Nanobody variants against a Bacillus transglycosylase

The target was a transglycosylase from Bacillus.

Target sequence: MRKRTIVTCDKCSGSFVFKPLKRKLSDGIEMHYIKCRHCYKETVSYYIDGNIRQQIKANEVKRKGLQKRMVNAESKEEIESYVEQINKLSEDVGVQMDQLKVRIEKRGED

Starting nanobody: EVQLVESGGGLVQPGRSLTLSCAASGFDLSDAFGTWYRQAPGKQRELVAFINEEKIDYADSVKGRFTISRDNAKNSIYLQMNSLRPEDTALYYCAALRFEFDPYEGKYQYWGQGTQVTVSS

Predicted starting complex, target first:
Amino acid sequence: MRKRTIVTCDKCSGSFVFKPLKRKLSDGIEMHYIKCRHCYKETVSYYIDGNIRQQIKANEVKRKGLQKRMVNAESKEEIESYVEQINKLSEDVGVQMDQLKVRIEKRGED
Amino acid sequence: EVQLVESGGGLVQPGRSLTLSCAASGFDLSDAFGTWYRQAPGKQRELVAFINEEKIDYADSVKGRFTISRDNAKNSIYLQMNSLRPEDTALYYCAALRFEFDPYEGKYQYWGQGTQVTVSS
Repeated sequence: MRKRTIVTCDKCSGSFVFKPLKRKLSDGIEMHYIKCRHCYKETVSYYIDGNIRQQIKANEVKRKGLQKRMVNAESKEEIESYVEQINKLSEDVGVQMDQLKVRIEKRGED
Repeated sequence: EVQLVESGGGLVQPGRSLTLSCAASGFDLSDAFGTWYRQAPGKQRELVAFINEEKIDYADSVKGRFTISRDNAKNSIYLQMNSLRPEDTALYYCAALRFEFDPYEGKYQYWGQGTQVTVSS
């Protein structure tokens, strides 16, 4: 039996099953969100655009390369360095995703 | 929710053994590298052991005494620590480096809370 995640709506306090949805916006932006089944409030999980998608894809290539180097590493210091480099890839993407969210949600207020 | 939960730490005498466990939830450890780290008081955290499908490796200081293993059915990794010495005293952390970026959390790597191992007479 598959486990389902239950979330609580922050508007109406109703509980519902987490079900990720997505919607295309302008300029190649996707909004990933959940929708309360009780009050229909939409809550954004994250936004992603074409540039961020390309960066994630490029980072996956870099991560795979770093993982191969980890297999051949001769010391724990080398492994730790490669792990650090992989984690830095996610930091850069995280910043871009945060900036995108601020821009979109600020435009909606204007 | 992604979680790693360590267990098995404790106080033991030198020369004795302990097994640490790390149970993962919210993702499959078969889709990650498993790692044990440790941090002694006043020292930097150091890698102890590393496991994936292709490689197992250890810090030189524990080679021959510690064994890392993985049980995919229990979604867990383990650290068997034999011939324990006072210098093995540390807080031991399980970590997982996932293969795929997590857009909800914005990261590849996840950490447990740590389990204390104290080797003393």

All structures and outcomes here were computed, and none was measured in an experiment.

Trial 1 was F99Q in CDR3, and predicted binding was essentially unchanged. Packing shifted from target Gln67 to Arg63, while the backbone hydrogen bond to Arg63, which needs no particular side chain, survived. The starting design remained the baseline.

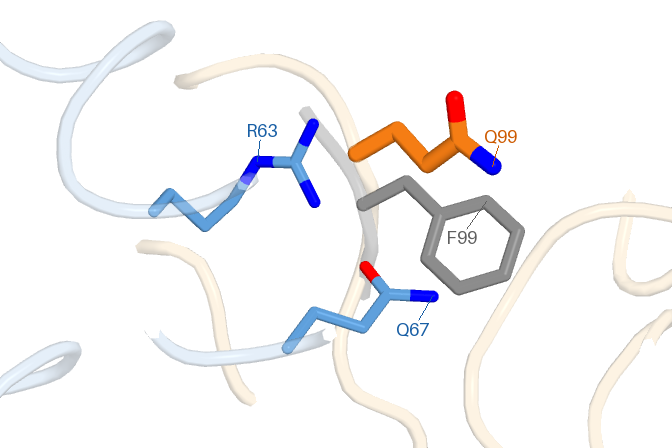
F99Q beside target Arg63 and Gln67, with the old side chain gray, the new one orange and target residues blue. Throughout, dashed lines are the polar contacts of just the one model drawn; a bond that most other predictions lack is treated as absent in the text.

Trial 2, K55R in CDR2, left predicted binding about level and was not kept. Both side chains donated hydrogen bonds to the target backbone at Val71 and Ala73. Extra packing, including binder Asp57 against target Ile79, brought no clear benefit.

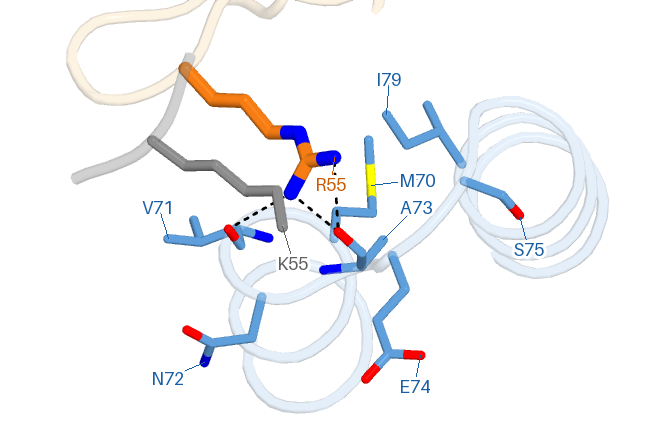
K55R with target Val71, Ala73 and their neighbors.

Trial 3 combined F33L in CDR1 with Q109D in CDR3 and greatly reduced predicted binding. Binder Phe33 had rested against target Gln67 and Met70, and binder Gln109 had hydrogen-bonded to target Asn87. The variant could not be placed reliably, and the trial did not separate the two mutations.

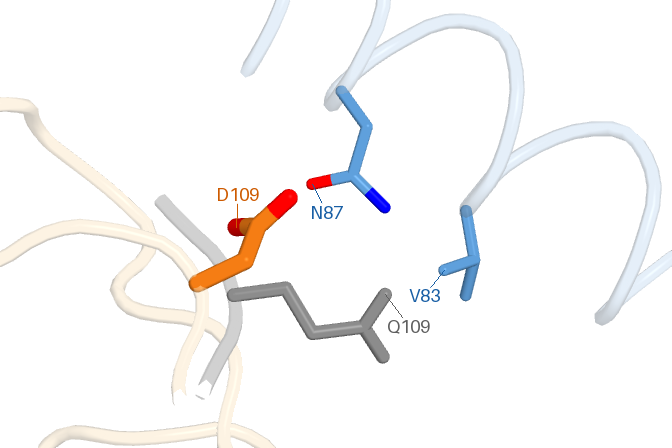
Q109D near target Val83 and Asn87, with the variant laid onto the baseline pose.

In trial 4, E100Q in CDR3 sharply reduced predicted binding. Binder Glu100 had only grazed target Glu60, so removing a like charge might have seemed harmless, yet the binding mode became uncertain. That contact did not explain the loss.

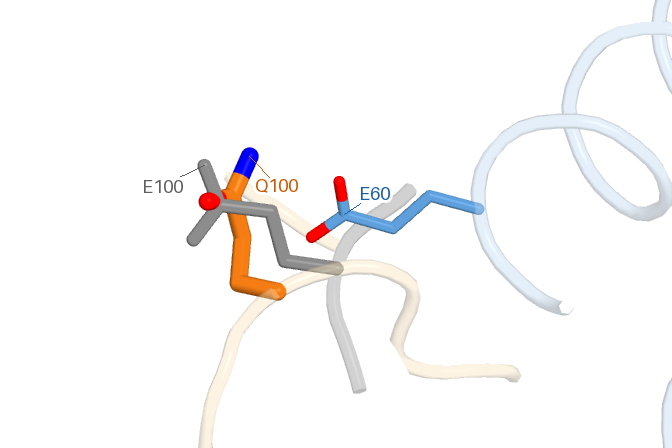
E100Q next to target Glu60.

Trial 5 tested K107M in CDR3, and predicted binding was reduced. The lysine had made only marginal contact with target Ser90, and the uncharged variant had no dependable placement, leaving the cause unclear.

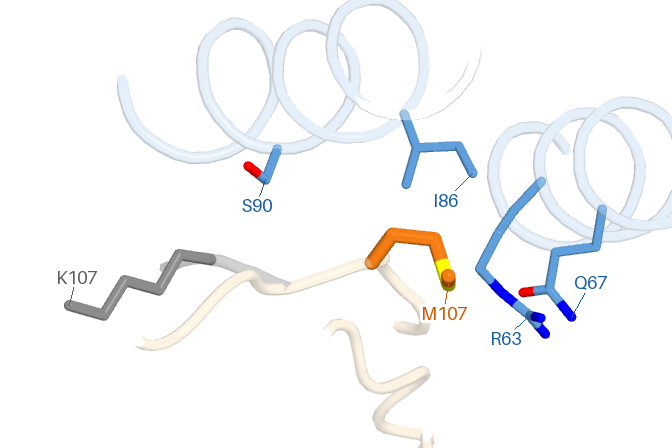
K107M overlaid on the baseline pose, near target Arg63, Gln67, Ile86 and Ser90.

With Y108I in CDR3, trial 6 reduced predicted binding severely. The tyrosine had hydrogen-bonded to target Glu60 and lain against Arg63, Ile86 and Ser90. Isoleucine is branched and wholly nonpolar, perhaps a poor match for this partly polar patch, though no trustworthy pose was available to check.

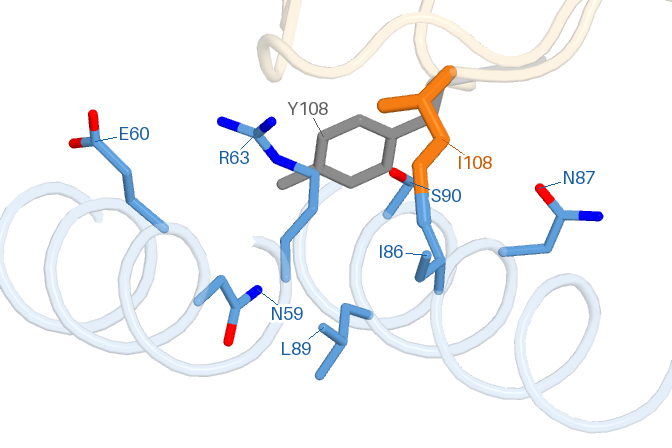
Y108I among target Glu60, Arg63, Ile86 and Ser90.

Trial 7, Y104A in CDR3, greatly improved predicted binding and became the baseline. Tyrosine had touched target Phe18, Ser45 and Tyr46, whereas alanine reached only Tyr46. Elsewhere, binder Asp57 gained packing with target Ile79, and binder Leu97 with target Met70. The bulky ring may have kept the rest of the nanobody from seating well, despite its own contacts.

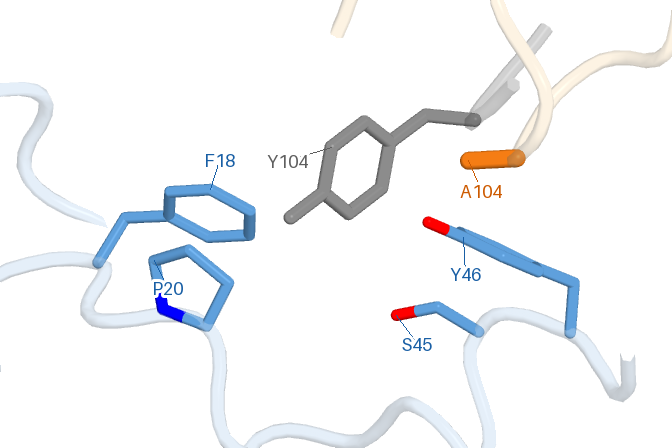
Y104A with target Phe18, Pro20, Ser45 and Tyr46.

Trial 8 introduced Y108F, and predicted binding was strongly reduced. Both rings lay against target Arg63, Ile86 and Ser90, and this baseline already lacked the tyrosine's hydrogen bond to Glu60. The hydroxyl apparently mattered, but the contacts did not show why.

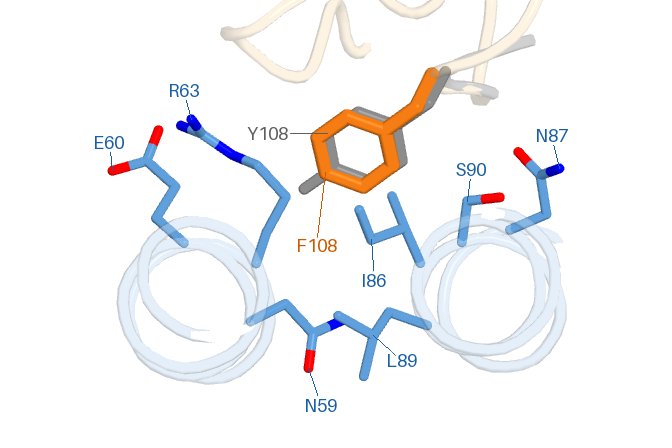
Y108F beside target Glu60, Arg63, Ile86 and Ser90.

In trial 9, F101V in CDR3 reduced predicted binding by a wide margin. Phenylalanine had sat against target Ile56, Ser90, Val93 and Met97, a largely hydrophobic helical surface. Valine was probably too short to span it, and the complex was no longer modelled with confidence.

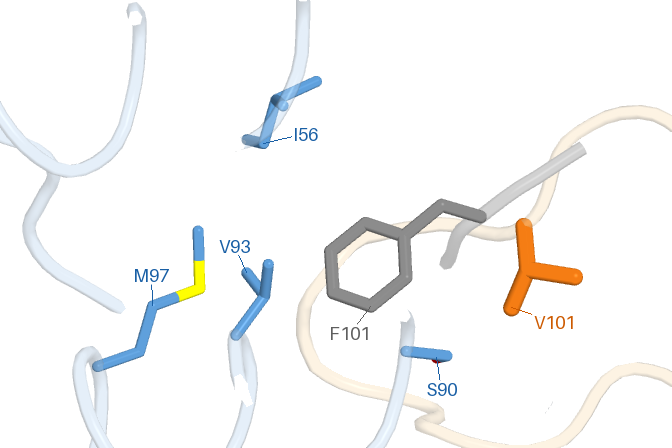
F101V with target Ile56, Ser90, Val93 and Met97.

Trial 10 paired D57M in CDR2 with Y108S. Predicted binding was improved, and both mutations joined the baseline. Where aspartate had met only target Ile79, the longer, uncharged methionine also reached Glu74 and Ser75. Serine gave up the tyrosine's packing for a hydrogen bond to target Ser90. Binder Glu100 also gained a salt bridge to target Arg63, and binder Phe99 a backbone hydrogen bond to target Gln67. Removing the ring may have let CDR3 settle differently, but neither mutation was tested alone.

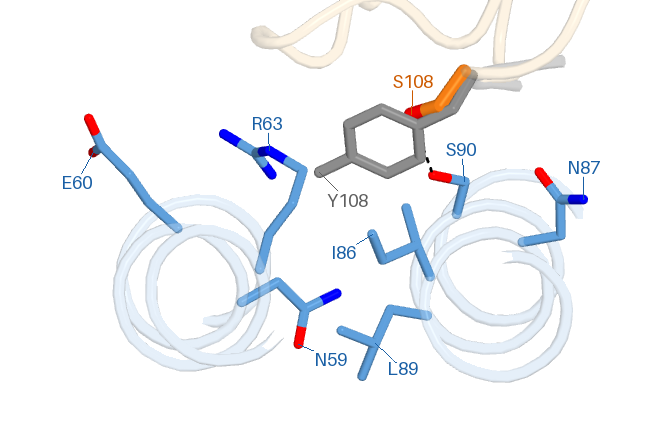
Y108S among target Glu60, Arg63, Ile86 and Ser90.

Trial 11 was F101M, which reduced predicted binding. Methionine retained target Ile56, Ser90 and Val93 but missed Met97, and binder Glu100 lost its salt bridge to target Arg63. Together with the valine result, this suggested that the site needed the breadth of a ring as well as hydrophobicity.

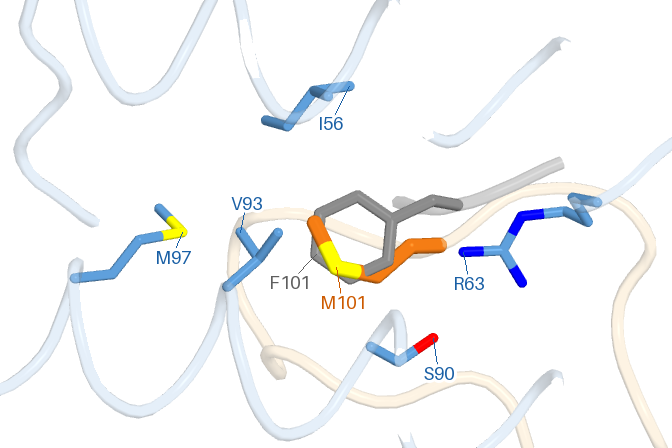
F101M near target Ile56, Arg63, Ser90, Val93 and Met97.

When trial 12 combined K55Y and Q109G, predicted binding was reduced. Tyrosine kept the hydrogen bond to the target's Ala73 backbone but not to Val71, which also lost contact with binder Glu54. Glycine bonded to target Asn87 through its backbone, without glutamine's packing. Either mutation could have been responsible.

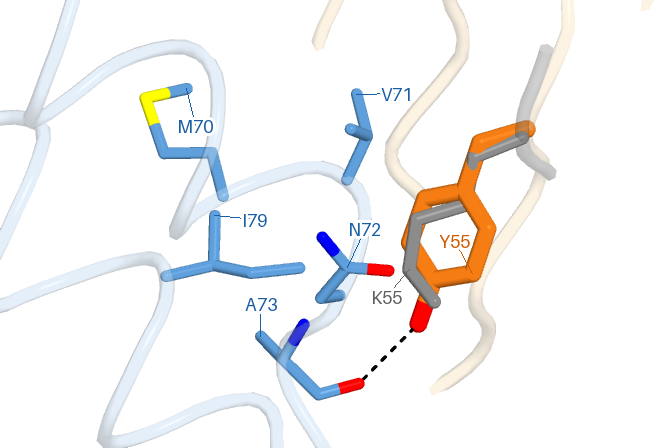
K55Y beside target Val71, Asn72 and Ala73.

Trial 13, S108T with Q109N, left predicted binding roughly unchanged and was not adopted. The hydrogen bonds to target Ser90 and Asn87 disappeared, although asparagine still leaned on Asn87, and binder Leu97 lost contact with target Val83. Those bonds seemed dispensable with similar polar residues in place.

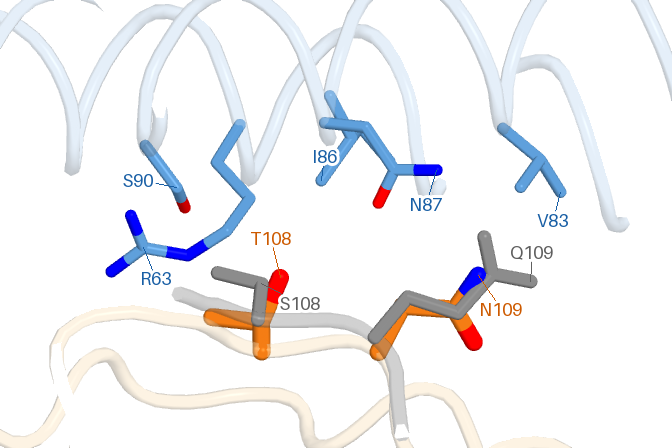
S108T and Q109N with target Val83, Ile86, Asn87 and Ser90.

Trial 14 brought together F50Y in CDR2 and S108D, with no appreciable change in predicted binding. Tyrosine kept the packing on target Met70 and Ile79 and added a hydrogen bond to the Met70 backbone. Aspartate still bonded to target Ser90, adding contact with Ile86 and a salt bridge to Arg63. Target Val71 gained binder Phe33 as a partner but lost binder Lys55, possibly offsetting the additions. The baseline stood.

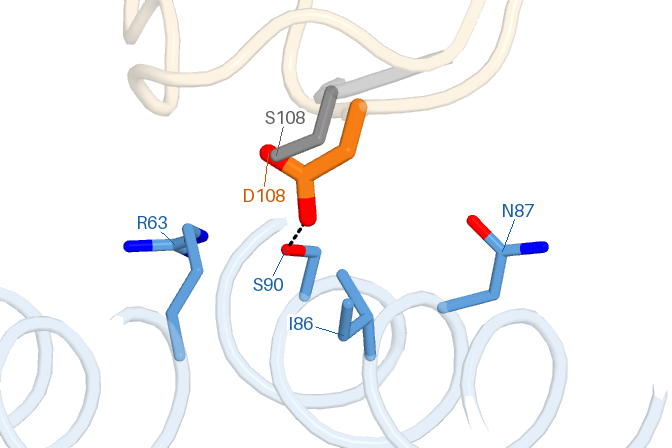
S108D near target Arg63, Ile86, Asn87 and Ser90.

In trial 15, F33L plus A104G reduced predicted binding. Leucine held target Met70 but not Gln67, and glycine, lacking alanine's methyl group, scarcely reached target Tyr46. Binder Leu47 lost its packing on target Ile79 and its backbone hydrogen bond to Glu80, while binder Phe50 parted from target Met70, suggesting a wider loosening.

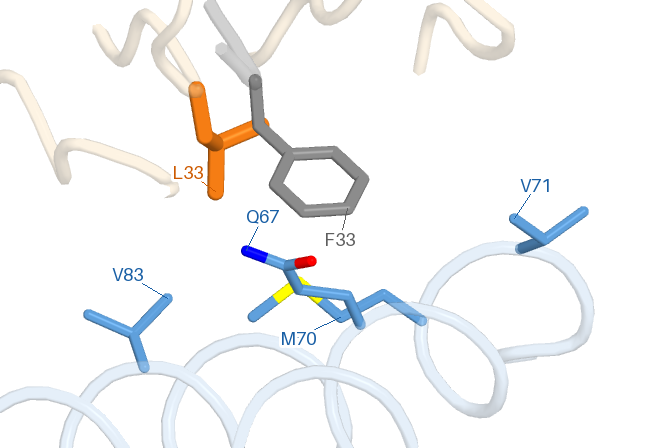
F33L with target Gln67, Met70, Val71 and Val83.

Trial 16 tested K55M with M57V, and predicted binding was much the same, so neither was kept. Binder Met55 lay against target Val71 without lysine's hydrogen bonds, and binder Val57 retained target Ser75 and Ile79 but not Glu74. Binder Leu97 also lost target Met70. Nonpolar packing appeared sufficient at these two CDR2 positions.

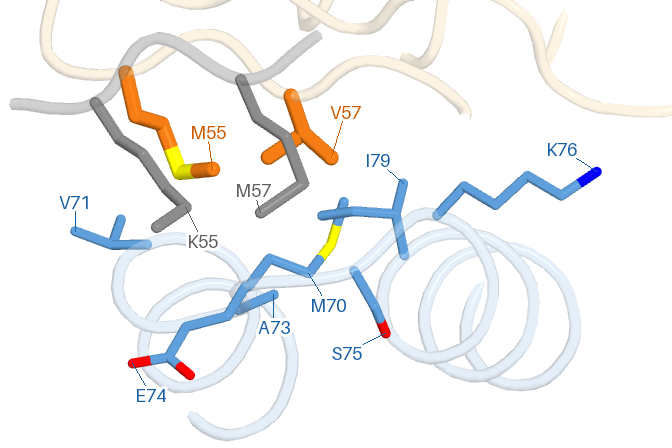
M57V and K55M near target Val71, Ala73, Glu74, Ser75 and Ile79.

Trial 17 made F33L alone, and it reduced predicted binding. The contact with target Gln67 vanished, binder Phe50 and Leu97 both lost target Met70, and binder Leu47 lost target Ile79. The ring probably supported this whole hydrophobic cluster. Since F33L was costly by itself, trial 15 said little about A104G.

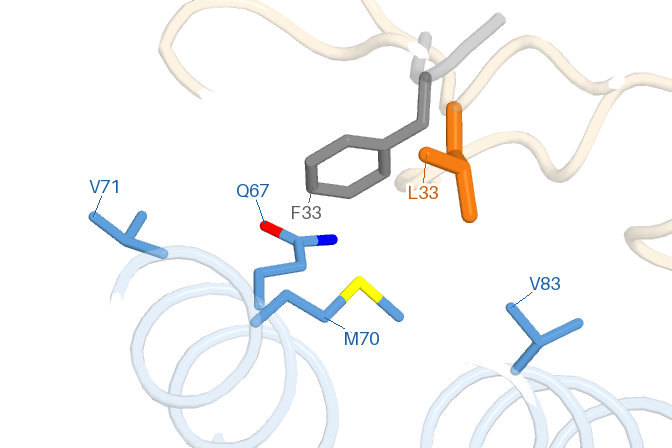
F33L beside target Gln67, Met70, Val71 and Val83.

For trial 18, F50R with F99S, predicted binding was reduced. Arginine touched target Ile79 but not Met70, and serine kept the backbone hydrogen bond to target Gln67 but not Arg63. Binder Leu47 let go of target Glu80, and binder Phe33 exchanged target Gln67 for Val71. A charge in the hydrophobic cluster was a plausible cause, though F99S may have contributed.

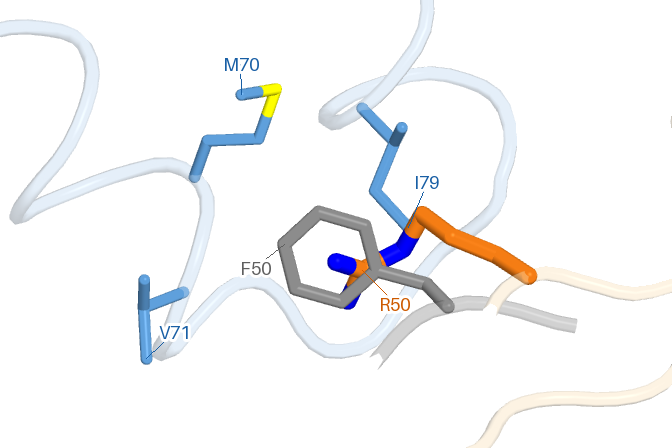
F50R with target Met70, Val71 and Ile79.

Trial 19, G106R in CDR3, left predicted binding effectively unchanged and was not carried forward. Glycine had only brushed target Ser90 and Gly94. Arginine hydrogen-bonded to the target's Gly94 backbone, lay against Met97 and formed a salt bridge with Asp98, while binder Phe33 picked up target Val71. The cost of ordering and desolvating a long, charged side chain may have cancelled these gains.

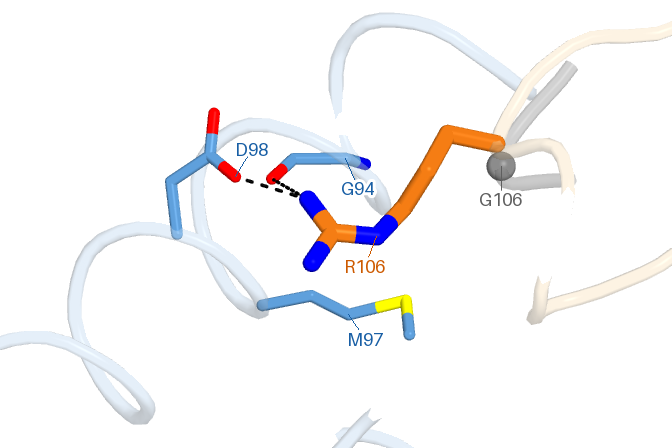
G106R next to target Gly94, Met97 and Asp98.

The best design overall came from trial 10 and carried D57M, Y104A and Y108S. Its predicted binding was greatly improved over the start, and its interface was modelled with confidence.

Final nanobody: EVQLVESGGGLVQPGRSLTLSCAASGFDLSDAFGTWYRQAPGKQRELVAFINEEKIMYADSVKGRFTISRDNAKNSIYLQMNSLRPEDTALYYCAALRFEFDPAEGKSQYWGQGTQVTVSS

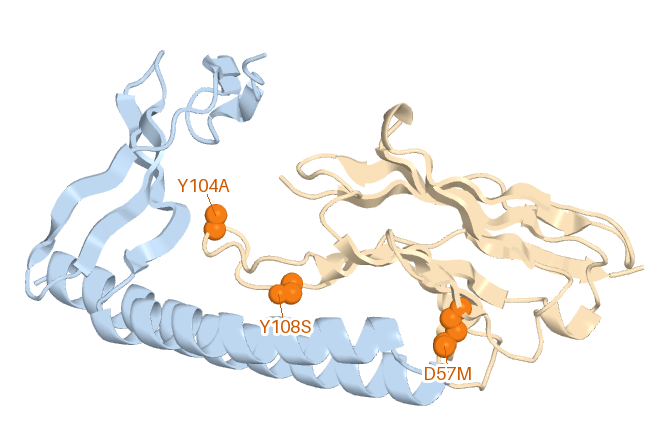
The final complex, with the target pale blue, the binder pale orange and side chains that differ from the start as orange spheres.

The predictions favored two aromatic anchors on the binder: Phe101 against target Ile56, Val93 and Met97, and Phe33 against target Gln67 and Met70. They also favored a hydrophobic surface, formed by binder Leu47, Phe50, Met57 and Leu97, over the region around target Met70 and Ile79. Around these, the best design had salt bridges from binder Glu46 and Glu100 to target Lys76 and Arg63 respectively, plus backbone hydrogen bonds from binder residue 99.

Elsewhere on the binder, the predictions preferred a small alanine at 104 and a side chain with a polar group at 108, where serine, threonine and aspartate all served in paired mutations. An amide suited 109, facing target Asn87, and position 55 accepted long, flexible side chains. The changes to avoid were nonaromatic replacements at 33 or 101, tyrosine at 104, wholly nonpolar residues at 108, neutralizing Glu100 or Lys107 and, less certainly, a charge at 50. Extra hydrogen bonds and salt bridges did not reliably improve predicted binding.